# Mutating an antibody Fv against a bulb-type lectin domain

The target was a bulb-type lectin domain-containing protein from *Pilimelia terevasa*, possibly a single domain of it. The site spanned strands and loops rich in aromatics, aspartates and arginines.

Target sequence: MPKGNTLNAGDSIHAVLVGDRDAHFELKMQSDGNLVFRSYLNNGQNYVCWSIGAKGSGARAVYQNDGNFVVYVGNAAKWASDTAGKGGNSVSIDYSDTWYPGTDLWVGDTRINRGCRVP

Starting Fv: VH: QVQLVQSGGEVKKPGASVKVSCKASGYTSIYDKNSWVRQAPGQGLEWMGWIRPYSGLLKYAQKVQGRVSMTIDTHTSTANMELRSLRSDDTAVYYCAKWLNYYDGDGENYNELVWGQGTTVTVSS VL: DVVMTQSPLSLPVTLGQPASISCRSSQSLVDKYGDIYLSWFQQRPGQSPRRLIYKNSKRDSGVPDRFSGSGSGTDFTLKISRVEAEDVGVYYCMQYLTRVHTFGGGTKVEIK

Predicted starting complex, target first:
Amino acid sequence: MPKGNTLNAGDSIHAVLVGDRDAHFELKMQSDGNLVFRSYLNNGQNYVCWSIGAKGSGARAVYQNDGNFVVYVGNAAKWASDTAGKGGNSVSIDYSDTWYPGTDLWVGDTRINRGCRVP
Amino acid sequence: QVQLVQSGGEVKKPGASVKVSCKASGYTSIYDKNSWVRQAPGQGLEWMGWIRPYSGLLKYAQKVQGRVSMTIDTHTSTANMELRSLRSDDTAVYYCAKWLNYYDGDGENYNELVWGQGTTVTVSS
Amino acid sequence: DVVMTQSPLSLPVTLGQPASISCRSSQSLVDKYGDIYLSWFQQRPGQSPRRLIYKNSKRDSGVPDRFSGSGSGTDFTLKISRVEAEDVGVYYCMQYLTRVHTFGGGTKVEIK
Repeated sequence: MPKGNTLNAGDSIHAVLVGDRDAHFELKMQSDGNLVFRSYLNNGQNYVCWSIGAKGSGARAVYQNDGNFVVYVGNAAKWASDTAGKGGNSVSIDYSDTWYPGTDLWVGDTRINRGCRVP
Repeated sequence: QVQLVQSGGEVKKPGASVKVSCKASGYTSIYDKNSWVRQAPGQGLEWMGWIRPYSGLLKYAQKVQGRVSMTIDTHTSTANMELRSLRSDDTAVYYCAKWLNYYDGDGENYNELVWGQGTTVTVSS
Repeated sequence: DVVMTQSPLSLPVTLGQPASISCRSSQSLVDKYGDIYLSWFQQRPGQSPRRLIYKNSKRDSGVPDRFSGSGSGTDFTLKISRVEAEDVGVYYCMQYLTRVHTFGGGTKVEIK
């Protein structure tokens, strides 16, 4: 997800990593205002790897041009990644360098969560 | 054991391009990461970037952004680094390195880092 | 980018004596789980670099136990408990906390 883009309530980012067809990974802006990073098995079972907690109905996650990733309810910032000025140009899910087999969640060049595993 | 064998040294003029290849002689995994590091004569190590073999995800160092392209041919297990618009300060030994990830059974990655032999690129008028 | 600063630039050592190399980062290399994203590399004369230490304190396979890493936050040290002739070379710290990787400037170890 490049800078300037928004995850509205119900929107998500997915990664199906090449060569691992048994699982996929999701960052979702939920309708309750929780931003949640999950792994999924092909049988529909999922594991919550990371979340911010429910922040309120109608929340949106904005990847700002200053590099901060912020969850808003209306005009109120309810959570931020604190990544302004820290480099990079996408919110992404990639294979973990530190917790194999699994994935890491990145805001630009900053790791937000590590080792989202699929057992 | 994985070994990395790089292409031979090259002499180039300013403004030209160079492609350095790096062939892995062993198993390649979706979890591997291929890095490029260069070293100018008498200077320290400078990271240039990394690329993932299958996903194609990559990151370049800011200093070479716009002039570098990194690719991997997964069929031949060969990584390529191309540096364009060469300048005299691009004279260096160019190393490939490969991060090999292992699961150690206690829930943490153990990784191995393997280096190529280096490729000397000389840029002179 | 995270700036890595090494000292000293040159370290003359006596065989059999301890040696210490310092590395400082412009920001903390510790993640929220307590892991430290610092590696130490050795480059012997005329050779490719070799990683000695990862995650600040973990030795790579085949690295002698006279090499140890310590420190936390922004200040890190590579120690050699008893210097041997084969330890001559240049040592580099590197951060890999961020997607951009950054080397220190290097410390040349040479026998007095």

All structures and binding effects here were inferred by computation, not observed experimentally. H: and L: mark the binder's heavy and light chains, and unprefixed residues belong to the target. Numbering is sequential along each chain. Each design was built on and compared with the current lead, initially the starting Fv.

## Design 1: H:E108G and L:T98Q

With H:E108G and L:T98Q, predicted binding was reduced, and neither was kept. In CDR-H3, H:E108 had no stable contact, and glycine only grazed Y100. In CDR-L3, threonine had brushed W106 and D109, whereas glutamine packed against D109 and hydrogen-bonded to the K86 backbone. These contacts did not explain the loss.

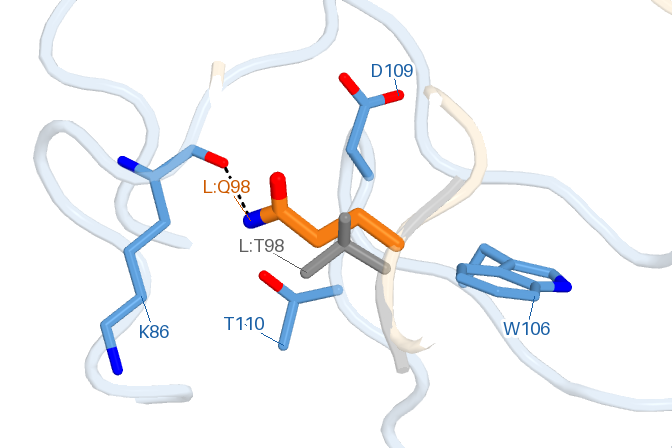
L:T98Q near K86, W106, D109 and T110, with the old side chain gray, the new one orange and target residues blue. Only one of the repeated predictions is pictured each time, with dashes for its possible hydrogen bonds; the discussion ignores those that don't recur across predictions.

## Design 2: H:K33G

H:K33G sent computed binding down sharply and was discarded. This CDR-H1 lysine had formed a salt bridge with D97, and the glycine variant could not be placed reliably on the target. The charge pair was probably an anchor.

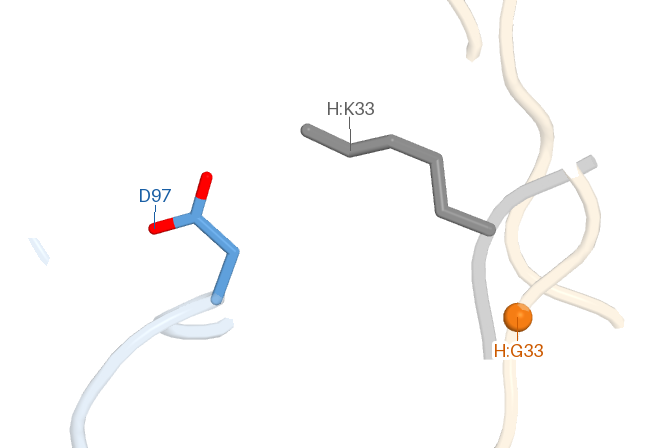
H:K33G beside D97.

## Design 3: H:G107N and L:Y33G

H:G107N with L:Y33G gave a large predicted gain and became the current lead. Neither residue at H:107 held a target contact. In CDR-L1, tyrosine had hydrogen-bonded to N113 and leaned on R114, while glycine merely skimmed W50, I112 and N113. However, L:D31 gained packing with I112, and H:Y31 a hydrogen bond to the G102 backbone. Removing the ring may have let the loop settle better, although neither mutation was tested alone.

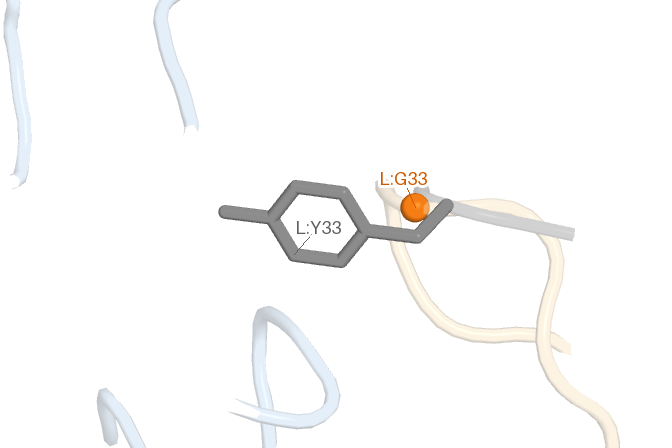
L:Y33G, with the old binder superimposed on the new pose.

## Design 4: L:K32G and L:R99N

Predicted affinity fell steeply with L:K32G and L:R99N, so the current lead stayed. L:K32 had lain against W50, W79, S81 and I112 and paired with D82; glycine retained only the backbone hydrogen bond with I112. In CDR-L3, asparagine lost arginine's S92 hydrogen bond and D94 salt bridge. Shortening either basic side chain could have been costly.

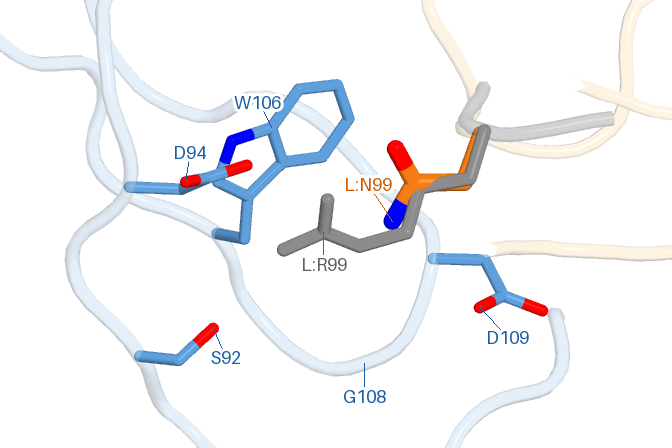
L:R99N among S92, D94, W106, G108 and D109.

## Design 5: H:N109F

H:N109F left predicted binding essentially unchanged and was not adopted. This CDR-H3 position still touched W99 but traded a hydrogen bond to the Y100 backbone for packing against that residue, perhaps an even exchange.

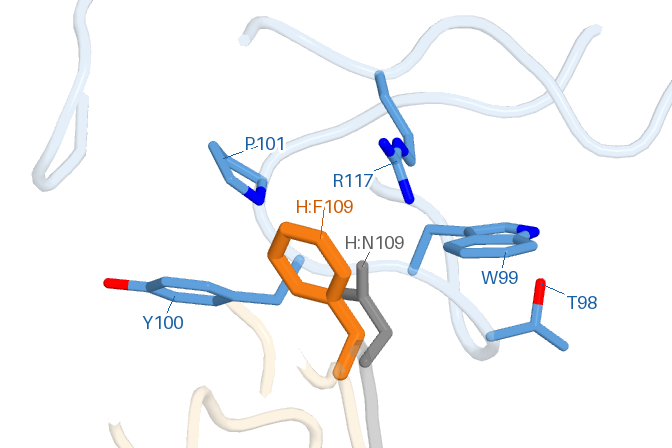
H:N109F near T98, W99, Y100, P101 and R117.

## Design 6: L:Y37D

L:Y37D was predicted to impair binding severely and was dropped. The CDR-L1 tyrosine had rested against R111, and the aspartate variant yielded no trustworthy pose. An aromatic ring offers arginine a broad surface, which an opposite charge apparently could not replace.

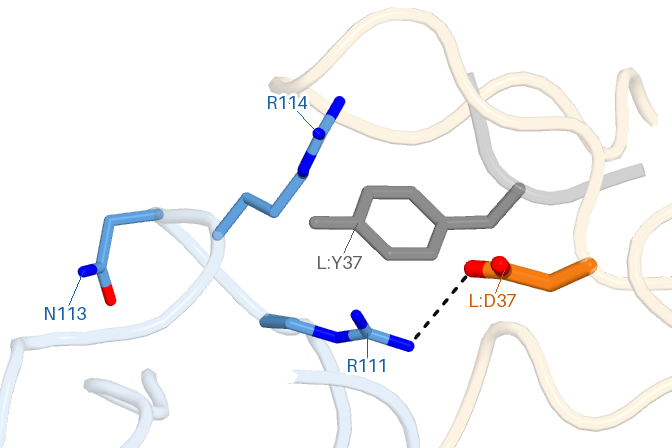
L:Y37D with R111, N113 and R114.

## Design 7: H:N101Y and L:G33R

Combining H:N101Y and L:G33R caused a large predicted loss, and neither was retained. In CDR-H3, packing at H:101 shifted from T98 to D97. L:R33 hydrogen-bonded to the R114 backbone but put a positive charge beside that arginine, while L:D31 lost its contacts with I112, N113 and R114. Crowding and repulsion were plausible causes.

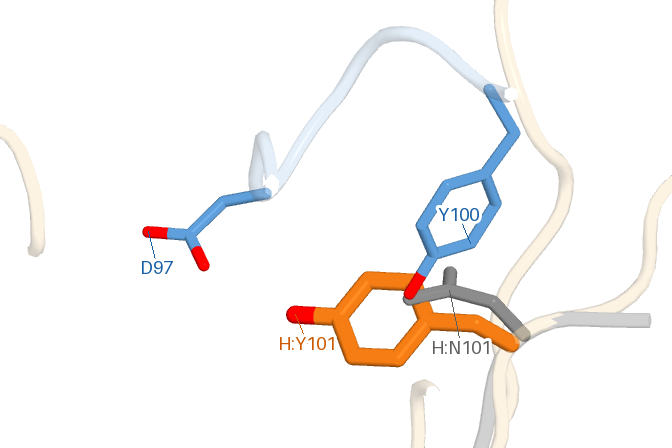
H:N101Y near D97 and Y100, with the old binder overlaid on the new pose.

## Design 8: H:N109D, H:E112T and H:L113M

Computed binding held about level with H:N109D, H:E112T and H:L113M, leaving the current lead in place. Aspartate gave up asparagine's W99 and Y100 contacts and only grazed T98 and R114. The other CDR-H3 positions made no lasting contact before or after.

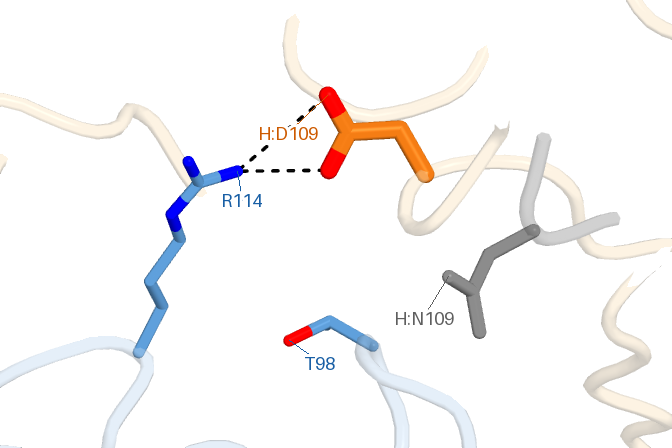
H:N109D near T98 and R114, with the old binder overlaid on the new pose.

## Design 9: H:I30A

Predicted affinity rose with H:I30A, which joined the current lead. Both side chains packed against Y95 from CDR-H1. Elsewhere, L:K55 lost its T98 contact and H:K33 approached the like-charged R111, so the contacts offered no clear reason for the gain.

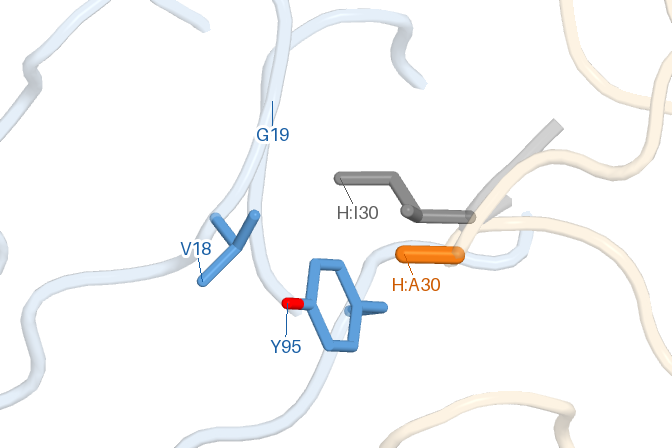
H:I30A beside V18, G19 and Y95.

## Design 10: H:S29T and H:K33P

H:S29T plus H:K33P greatly reduced predicted binding and was set aside. H:29 lost only a glancing touch on Y100. Proline met T98 but forfeited the D97 salt bridge, and neighboring CDR-H1 contacts with Y95, P101 and G102 disappeared. As in design 2, losing the lysine was the likely problem.

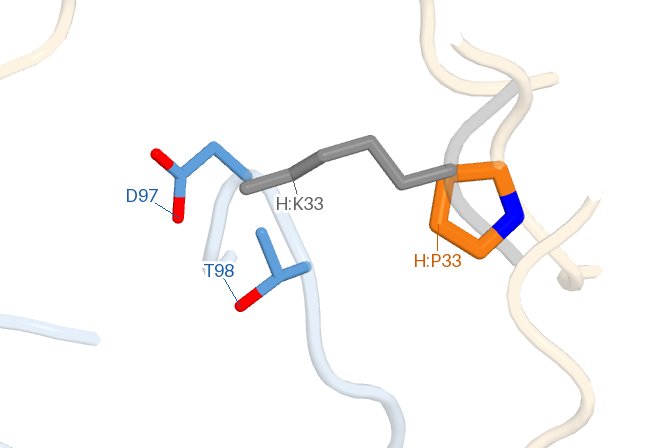
H:K33P near D97 and T98, with the old binder overlaid on the new pose.

## Design 11: L:K32R

L:K32R produced a large predicted loss and was rejected. Arginine touched I112 and hydrogen-bonded to the S81 backbone, but lacked lysine's D82 salt bridge and packing against W50 and W79. Charge alone seemed insufficient: the slender lysine probably fitted where a broad guanidinium could not.

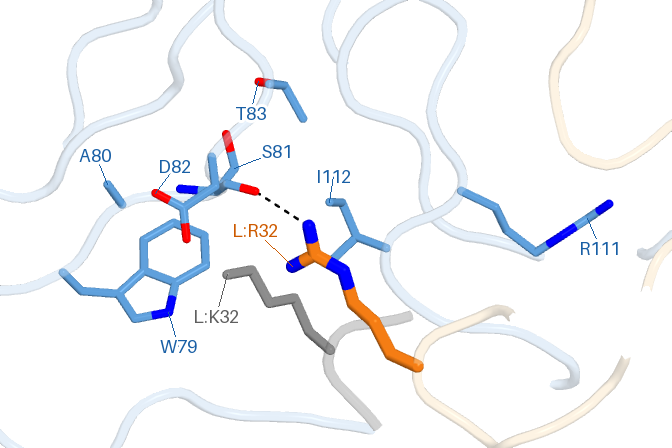
L:K32R among W79, A80, S81, D82 and I112.

## Design 12: H:N109K

With H:N109K, predicted binding was about the same, and the current lead stood. Lysine kept the W99 contact without the Y100 hydrogen bond, and L:D35 lost its salt bridge to R114. H:109 again looked tolerant.

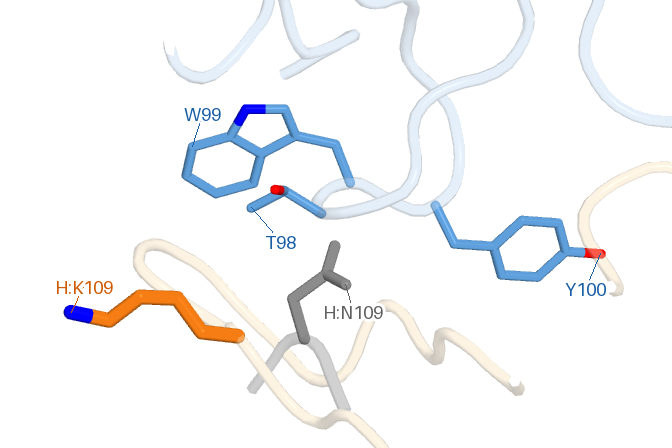
H:N109K beside T98, W99 and Y100.

## Design 13: H:N109D, L:K32N and L:G33Y

Under H:N109D, L:K32N and L:G33Y, computed binding went far down, and none was carried forward. The restored tyrosine regained N113 and R114, but L:N32 reduced lysine's whole network to a faint touch on I112. H:D109 packed against T98 instead of W99. Since design 8 had tolerated that aspartate, the light-chain mutations were the likelier causes.

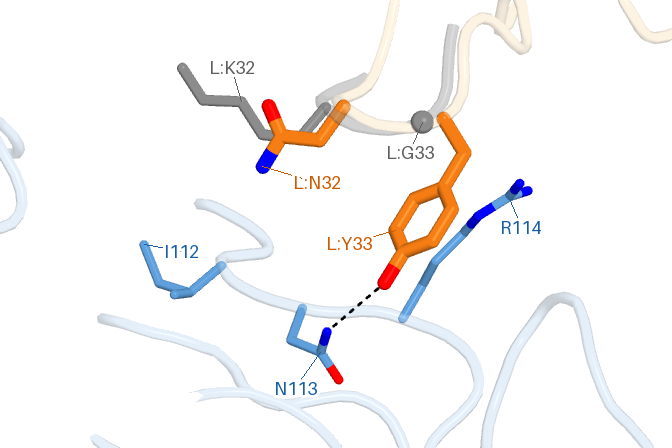
L:K32N and L:G33Y near I112, N113 and R114, with the old binder overlaid on the new pose.

## Design 14: H:N34T, H:N101L and H:N109D

H:N34T, H:N101L and H:N109D improved predicted binding, and all entered the current lead. H:34 in CDR-H1 had no stable contact either way. Where H:N101 had only skimmed the target, leucine nestled against D97, T98, W99 and Y100. H:D109 kept asparagine's contacts and added a backbone hydrogen bond with T98, while H:W99 gained one to the D97 backbone. A snugger fit around this partly aromatic loop probably helped, though no single mutation could be credited.

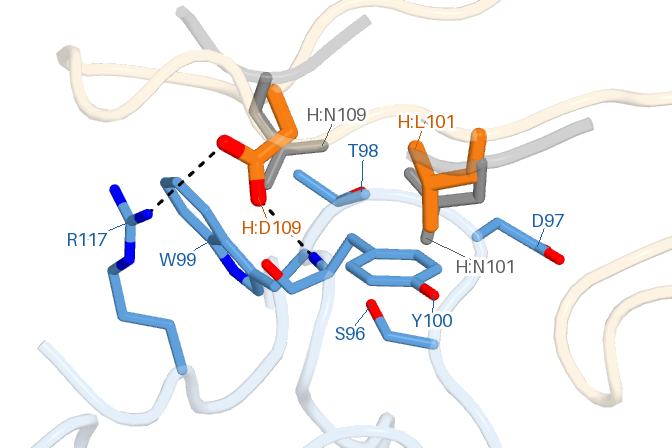
H:N101L and H:N109D with S96 through Y100 and R117.

## Design 15: H:R52N and L:Y96K

Predicted affinity fell with H:R52N and L:Y96K, and both were dropped. In CDR-H2, arginine had hydrogen-bonded to the Y95 backbone and paired with D97; asparagine scarcely reached Y95. From CDR-L3, L:K96 kept the backbone hydrogen bond to R111 and formed its own D97 salt bridge. That apparently failed to compensate, perhaps because its charge also lay near R111.

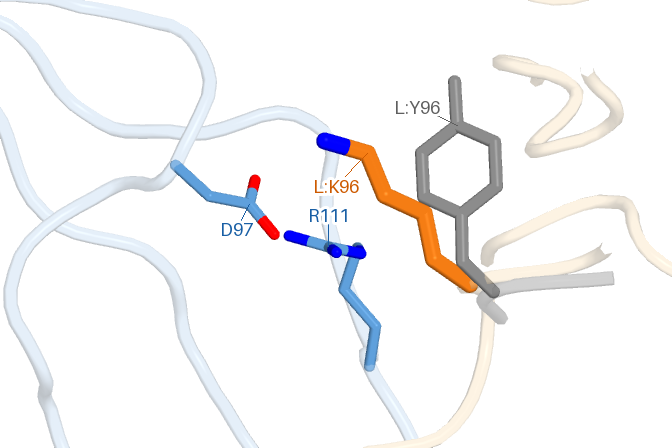
L:Y96K with D97 and R111.

## Design 16: L:G33D and L:L97P

L:G33D with L:L97P was predicted to impair binding greatly, so the current lead remained. Aspartate gained a salt bridge to R114, but L:97 in CDR-L3 lost its backbone hydrogen bond with R111. Proline restricts the backbone and lacks an amide hydrogen, making it a reasonable suspect, although replacing the glycine may also have hurt.

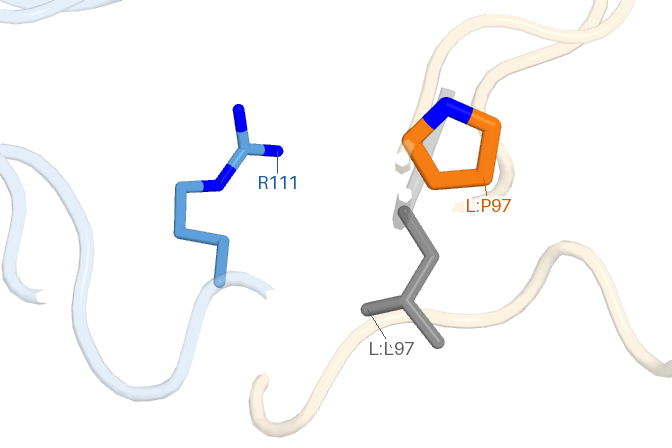
L:L97P beside R111.

## Design 17: H:W99A

H:W99A brought a steep predicted loss and was not kept. The CDR-H3 tryptophan had packed against D97 and hydrogen-bonded to its backbone, whereas alanine held no contact. CDR-H1 also lost contacts with Y95 and G102, suggesting that the ring supported the surrounding interface.

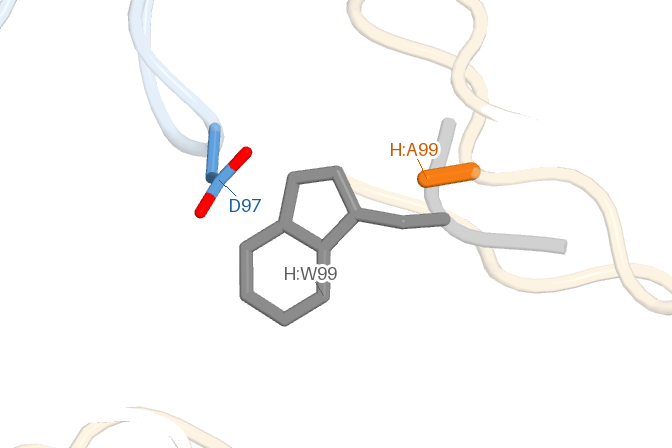
H:W99A beside D97.

## The overall best and what the predictions favored

Design 14 was the overall best, with a large predicted gain over the start and a confidently modelled interface. It carried H:I30A, H:N34T, H:N101L, H:G107N, H:N109D and L:Y33G.

Final Fv: VH: QVQLVQSGGEVKKPGASVKVSCKASGYTSAYDKTSWVRQAPGQGLEWMGWIRPYSGLLKYAQKVQGRVSMTIDTHTSTANMELRSLRSDDTAVYYCAKWLLYYDGDNEDYNELVWGQGTTVTVSS VL: DVVMTQSPLSLPVTLGQPASISCRSSQSLVDKGGDIYLSWFQQRPGQSPRRLIYKNSKRDSGVPDRFSGSGSGTDFTLKISRVEAEDVGVYYCMQYLTRVHTFGGGTKVEIK

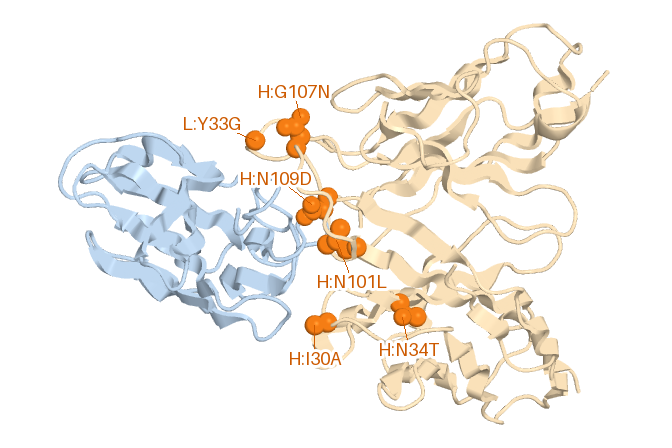
The final complex, with the target pale blue, the binder pale orange and side chains that differ from the start as orange spheres.

On the heavy chain, the predictions favored surrounding D97 with the positive charges of H:K33 and H:R52 and the large ring of H:W99. They preferred alanine to isoleucine at H:30, beside Y95. Hydrophobic H:L101 against D97 through Y100 belonged to a favorable combination, while H:109 accepted varied chemistry.

On the light chain, they favored lysine specifically at L:32, reaching W50, W79 and D82, and an aromatic L:Y37 against R111. Evidence from combined mutations also supported glycine at L:33, arginine at L:99 for D94, and an L:97 backbone able to pair with R111.

The predictions argued against trimming these basic and aromatic anchors, putting proline at contacting positions, or adding a side chain at L:33. A new salt bridge did not rescue designs that also gave up established contacts.